# Fitting a minibinder to an Asp23/Gls24 protein

The covered surface was a largely helical patch on an Asp23/Gls24 family envelope stress response protein from Eubacteriales, with greasy side chains in the middle and polar ones around the rim. A 93-residue minibinder lay across it using its second and third helices. All structures and binding outcomes here were computed rather than measured.

Target sequence: MSFANNNGIVQISDDVLVAIVQTATMEIDGVYSINSNLASEIIGRFGKKTAFKGINIFNEENKLIININLSIKQNYKILEVCENVQNKVKTAIENMTGLDIDKININVVSIELDKNKNLDKKED

Starting binder: SLSEETKQEARSLINDYLAEARRVLEEGGASPEEIRERMEVFRENLELAYRVMKRLYELTGDEDYSMKIFRILLQNAFQRFVRKFEEAQRANQ

Co-folded model of the target and the binder:
């Protein structure tokens, strides 16, 4: 259900949100992987922070800020891939939970060679 | 991995929602082309929800929980589907 400016009566758990983000992100052509930073960091921040294998979710007043660390395949347009991830993740969360997404920030941490040595045959 | 019983139940639920969505569009007077277009988008959303359920099981190891969440995700997707259709009909009046 979309709204609850109400005291957290209906909250979507962070593992559900992570599952949505991971699934939507990995389905975008050009995404190589979501990188784990291996750290769960608690810093005197204003909102809740959840860290799962390269995904951080801050939830303040039903506004979600999602940070995603990506590796992108070689020979893809980086900004295009990132925008596609942002759009897919936003749409998926809104359709499935009704929560409003404030920001989706993407950090491209590396460009990876495709495991297939025939990379030049990929068109887009 | 998810049991075959859960996968079958989830697929059956998806088919039920697809049938209900088609009925809503037909009763609402949507053209055959609009039905095809809206149903395709809705099916894609339900299939994504199914893959999210599988991922949630991978994260939690809890099959009953994963199926419970899946039911909620389908309900939300359906409610949004109906609302978008009703809003589009009002905009065309």

The target's V16, A19, I20, T23 and M96 formed the middle of the patch, bordered by S13, D15, Q22, E27, E94 and N95. Every mutation below was made in the binder, on the best design so far.

## 1. V52M and L56F

Both positions lay on helix 2, where V52 contacted the target's A19, I20, T23 and M96, and L56 its D15, V16 and A19. Predicted affinity fell sharply, and the pair was dropped. The model could not place this candidate reliably. Two bulkier side chains may have crowded the interface, though neither could be blamed individually.

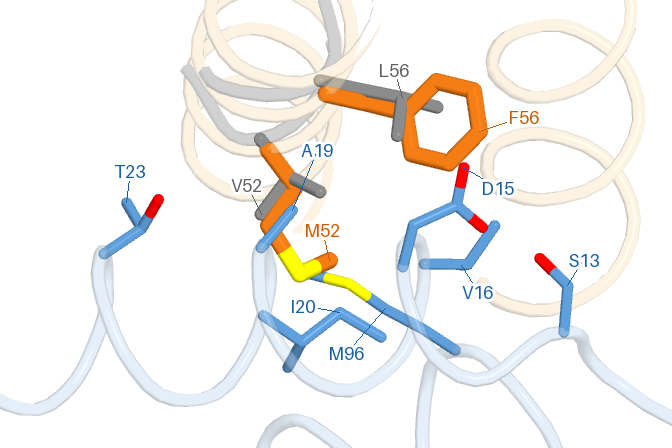
V52M and L56F laid onto the earlier design's pose near target V16, A19, I20, T23 and M96, with old side chains gray, new ones orange and target residues blue. These views use one predicted model apiece and draw its polar contacts as dashes; a bond that most other predictions lack is treated as absent in the text.

## 2. E37R and V41S

Neither E37 nor V41, on helix 2, made lasting contact with the target. Together the mutations were predicted to strengthen binding, and both were kept. The new residues also stayed clear of the target, so contacts did not explain the gain.

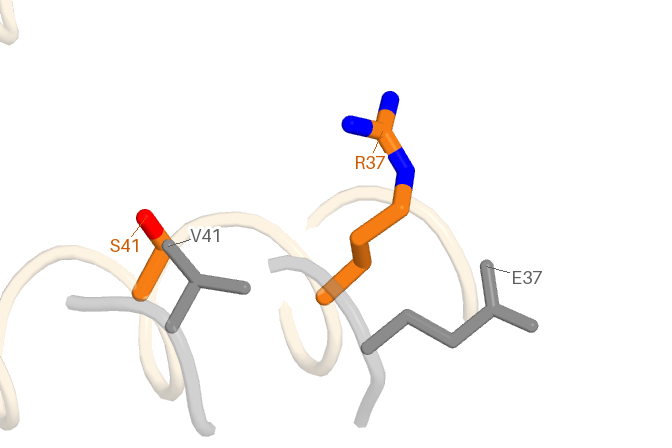
E37R and V41S, with no target residue near enough to draw.

## 3. T60V

T60, on helix 2, only grazed the target's D15. With valine there, predicted affinity rose greatly, and the mutation was carried forward.

V60 rested against D15, while the binder's L48 picked up target K88. Valine has nearly threonine's shape, with a methyl replacing the hydroxyl. It may have packed better here by sparing the cost of shielding a polar group from water.

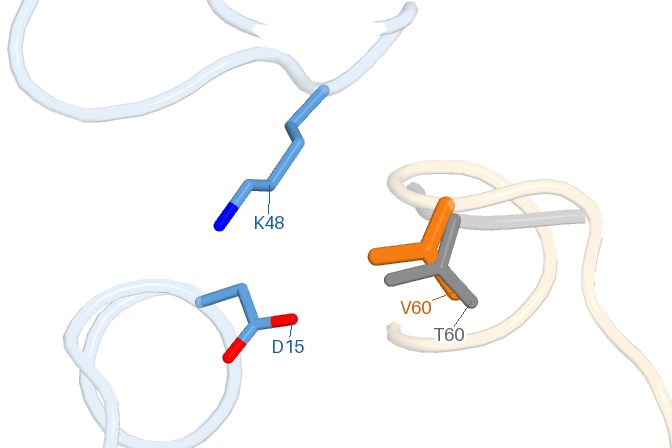
T60V beside the target's D15 and K48.

## 4. I69M

From helix 3, I69 leaned on the target's V16. The methionine candidate was superior by the score and became the best design so far.

M69 kept that contact. Binder L73 now reached V16 too, and L59 met target F52, although L48 lost K88. A flexible, unbranched side chain perhaps let its neighbors settle more closely.

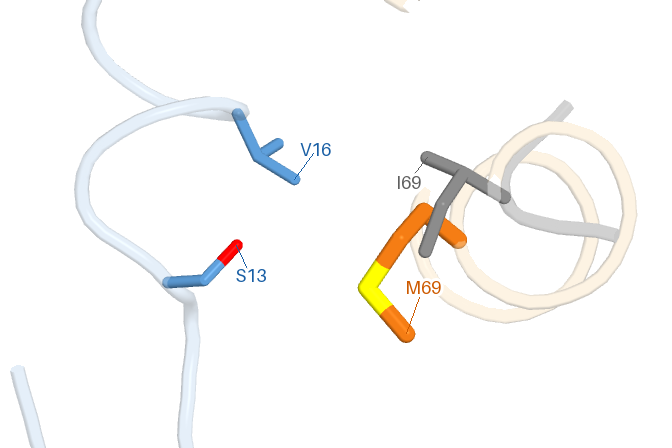
I69M with the target's S13 and V16.

## 5. A77I

A77, on helix 3, shared a backbone hydrogen bond with the target's N95. Isoleucine left predicted affinity essentially unchanged and was not adopted. I77 touched target M96 and binder L48 regained K88, but the backbone bond was no longer seen, so gains and losses may have canceled.

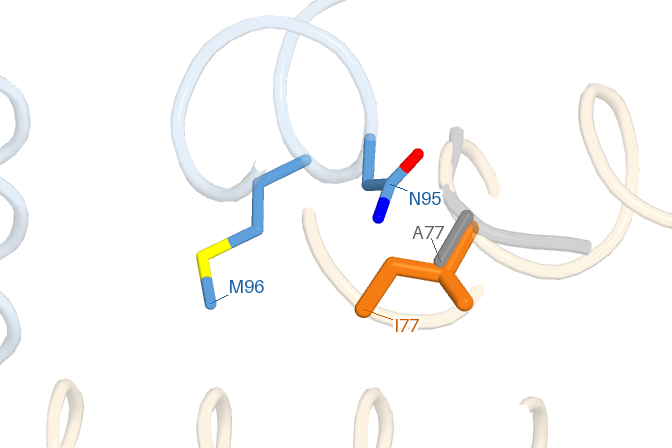
A77I next to the target's N95 and M96.

## 6. L48M and L59I

On helix 2, L48 sat against the target's M96, and L59 against A19 and F52. This candidate was about as likely to bind, by the model, so both leucines stayed.

M48 spread across the target's T23, A24, K88, A92 and M96, whereas I59 held A19 but lost F52. The mutations might have offset each other, or both might have been neutral. Broader contact alone did not guarantee a gain.

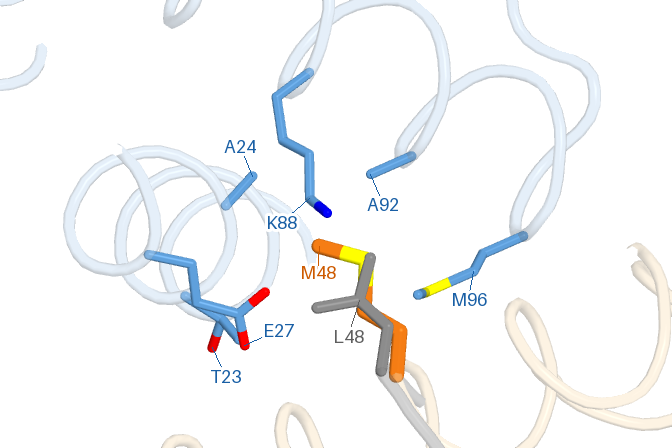
L48M among the target's T23, A24, E27, K88, A92 and M96.

## 7. R51H and L56G

R51, on helix 2, packed against the target's E27 and formed a salt bridge with it, while L56 covered D15, V16 and A19. The pair was predicted to weaken binding severely and was discarded.

No dependable bound arrangement emerged. Histidine is shorter than arginine and usually uncharged, while glycine removes a packing surface and destabilizes helices. Either could have been responsible.

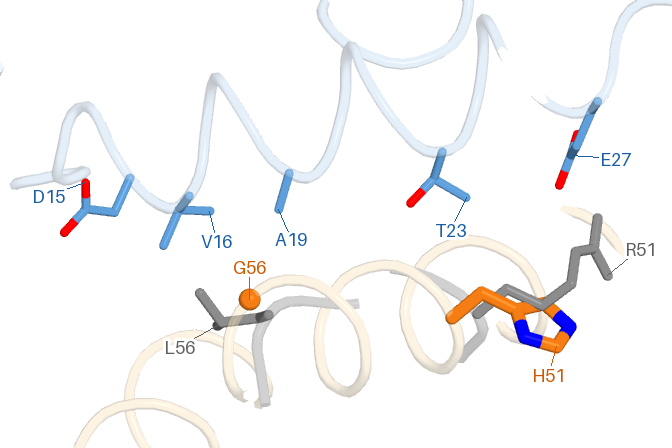
R51H and L56G with the target's D15, V16, A19, T23 and E27.

## 8. L48K

This candidate replaced only L48, which lay against target M96. It was far inferior by the score and was set aside. Its position on the target was uncertain, but a charge probably suited this greasy spot poorly, especially with the target's own positive K88 nearby.

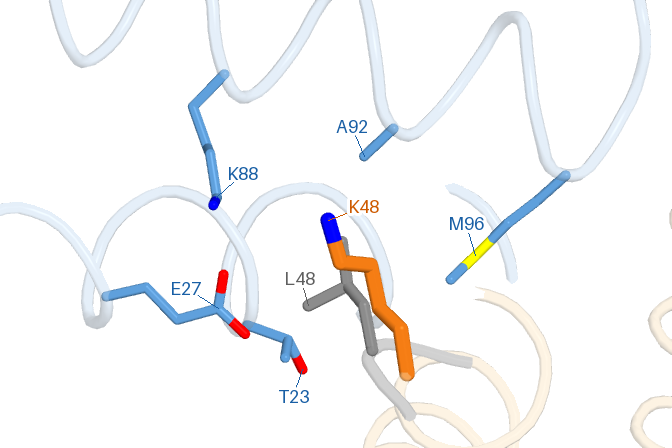
L48K near the target's T23, E27, K88, A92 and M96.

## 9. V52S

V52 occupied the center of the patch, touching the target's A19, I20, T23 and M96. Predicted affinity fell with serine, so valine remained.

S52 retained only I20, and binder L56 lost A19 amid other small rearrangements. The small, polar side chain likely left the center underfilled.

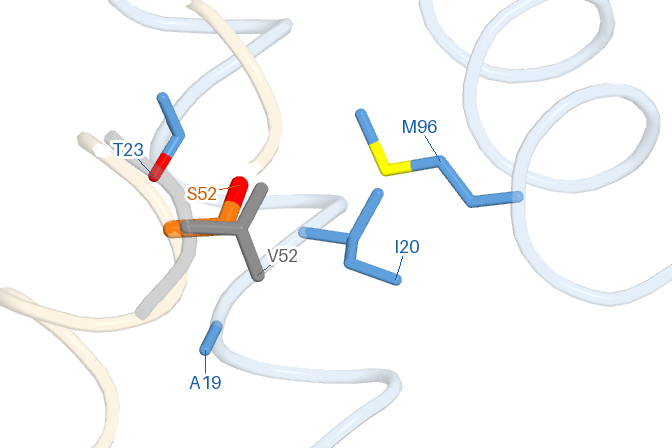
V52S facing the target's A19, I20, T23 and M96.

## 10. S1E

S1, at the binder's tip, had no persistent partner on the target. Glutamate made no real difference to the score and was not kept. It found no partner either, and although binder L59 lost target F52, that shift carried no evident cost.

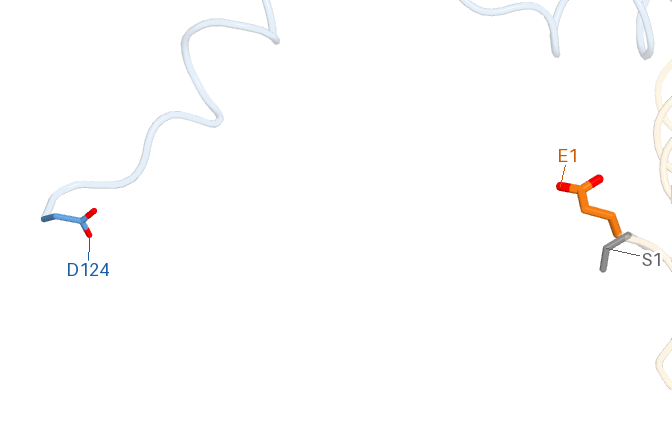
S1E with the target's D124.

## 11. Y65W

Y65, on helix 3, hydrogen-bonded to the target's S13 and D15 and also packed against D15. Tryptophan made the binder less likely to bind, by the model, and was rejected.

W65 touched S13 and V16 but made neither hydrogen bond. Binder R55 also traded packing on target Q22 for a hydrogen bond to it. Tyrosine's hydroxyl apparently served this polar rim better than a larger ring did.

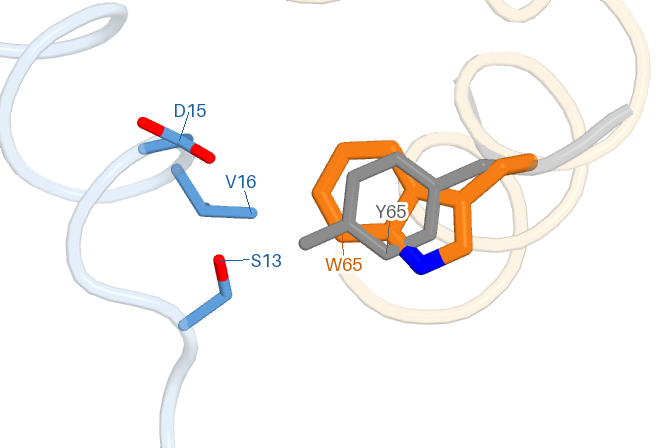
Y65W beside the target's S13, D15 and V16.

## 12. A49E

The methyl group of A49, on helix 2, met the target's M96. Glutamate was predicted to weaken binding, and alanine stayed. E49 still touched M96, but binder N76 no longer packed against it. A longer, charged side chain probably fitted badly in this close space.

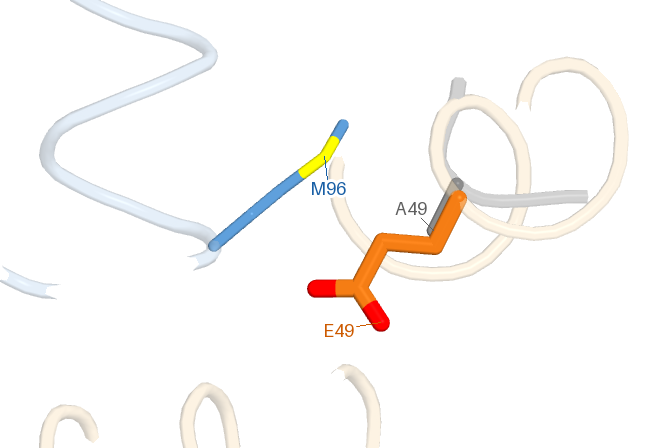
A49E against the target's M96.

## 13. L48I

Here L48, in contact with target M96, was exchanged for its isomer. Predicted affinity fell steeply, and leucine was retained.

I48 still met M96, but binder N45 and R80 lost their hydrogen bonds to target N95. New bonds from binder R80 to the E94 backbone and from binder K84 to N95 evidently did not compensate. Isoleucine branches right beside the backbone, which may have disturbed the fit despite its similar greasiness.

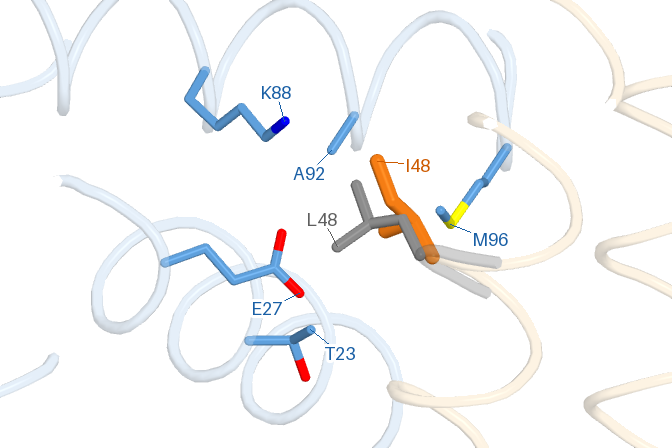
L48I with the target's T23, E27, K88, A92 and M96.

## 14. E4Q

E4, on helix 1, had no regular contact with the target. Predicted affinity held about level with glutamine, which was not adopted. Q4 likewise stayed out of the interface, suggesting that this charge mattered little.

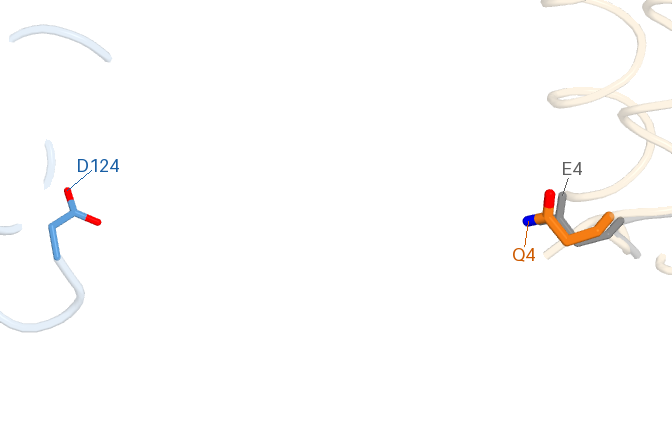
E4Q with the target's D124.

## 15. L48E

This mutation put a negative charge where L48 met the target's M96. By the model, the candidate was much less likely to bind, and it was dropped. No trustworthy complex was obtained. Since lysine had also fared badly, the likely problem was placing a charge of either sign against a nonpolar surface.

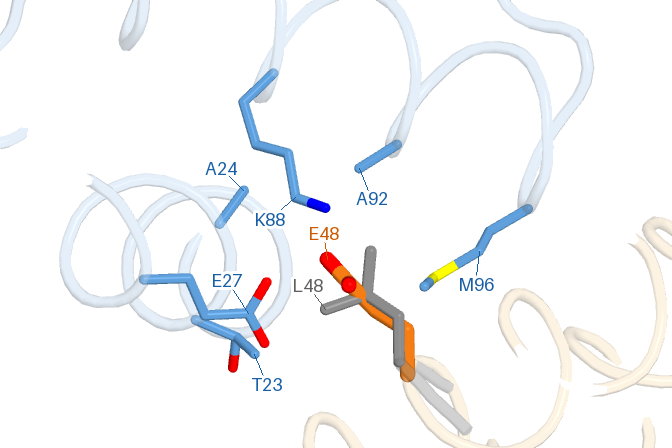
L48E near the target's T23, A24, E27, K88, A92 and M96.

## 16. S1T and L56K

S1 lay away from the interface, whereas L56 contacted the target's D15, V16 and A19. The pair proved far inferior by the score and was not carried forward.

T1 made no lasting contact. K56 formed a salt bridge with D15 but gave up leucine's packing. Binder R55 and L59 lost A19, L59 also lost F52, and R51 came near the like-charged target K88. Given the tolerance of position 1 for glutamate, L56K was the likelier cause, though it was not tested alone.

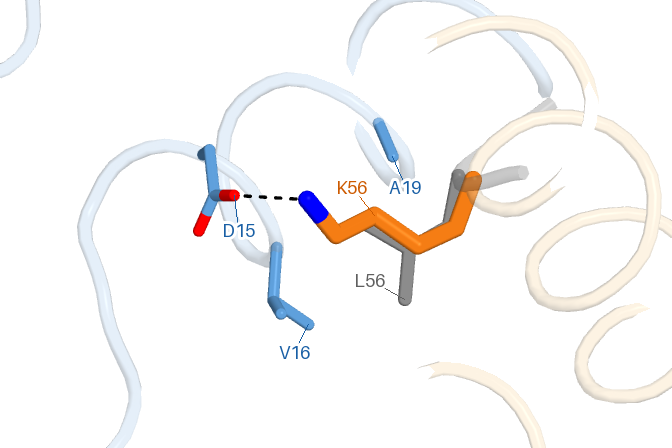
L56K with the target's D15, V16 and A19.

## 17. A49F

A49 offered only a methyl group to the target's M96. Phenylalanine was predicted to weaken binding greatly and was discarded.

F49 touched M96, but binder N76 lost its packing there and N45 lost its hydrogen bond to target N95. Both a charged and a greasy enlargement had now scored worse, pointing to a shortage of room.

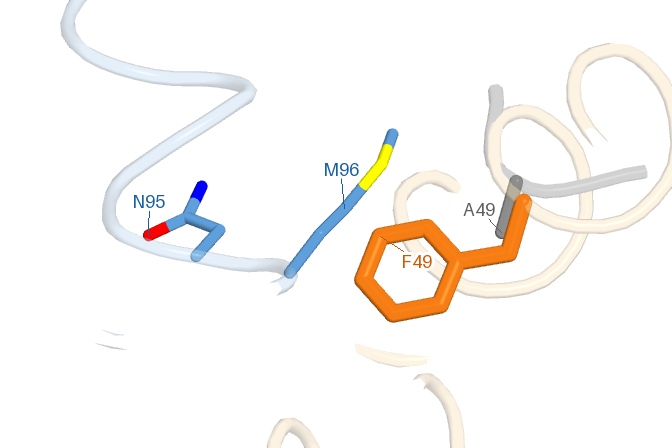
A49F beside the target's N95 and M96.

## What the target wants from a binder

The best design overall was candidate 4, carrying E37R, V41S, T60V and I69M. Its predicted affinity was far above that of the start, and its interface was modelled with confidence.

Final binder: SLSEETKQEARSLINDYLAEARRVLEEGGASPEEIRRRMESFRENLELAYRVMKRLYELVGDEDYSMKMFRILLQNAFQRFVRKFEEAQRANQ

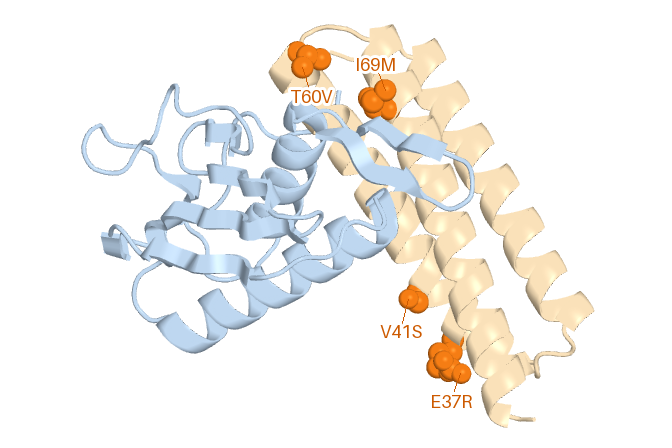
The final complex, with the target pale blue, the binder pale orange and side chains that differ from the start as orange spheres.

The predictions favored a closely fitted nonpolar center. Target M96 was best served by a small residue at binder position 49 and leucine at 48, where methionine was tolerated alongside L59I. Valine at 52 and leucine at 56 covered the stretch from target V16 to T23, although the evidence for 56 came only from paired mutations. Valine at 60, against target D15, and methionine at 69, against V16, each improved predicted binding.

Around the rim, the favored design kept polar partners: binder Y65 for the target's S13 and D15, R51 for E27, and N45 and R80 for N95. Of these, only Y65 was tested alone. R37 and S41 helped as a pair for reasons the contacts did not reveal.

The predictions argued against charge or isoleucine at 48, bulk at 49, serine at 52 and tryptophan at 65, and more tentatively against replacing L56, even to gain a salt bridge.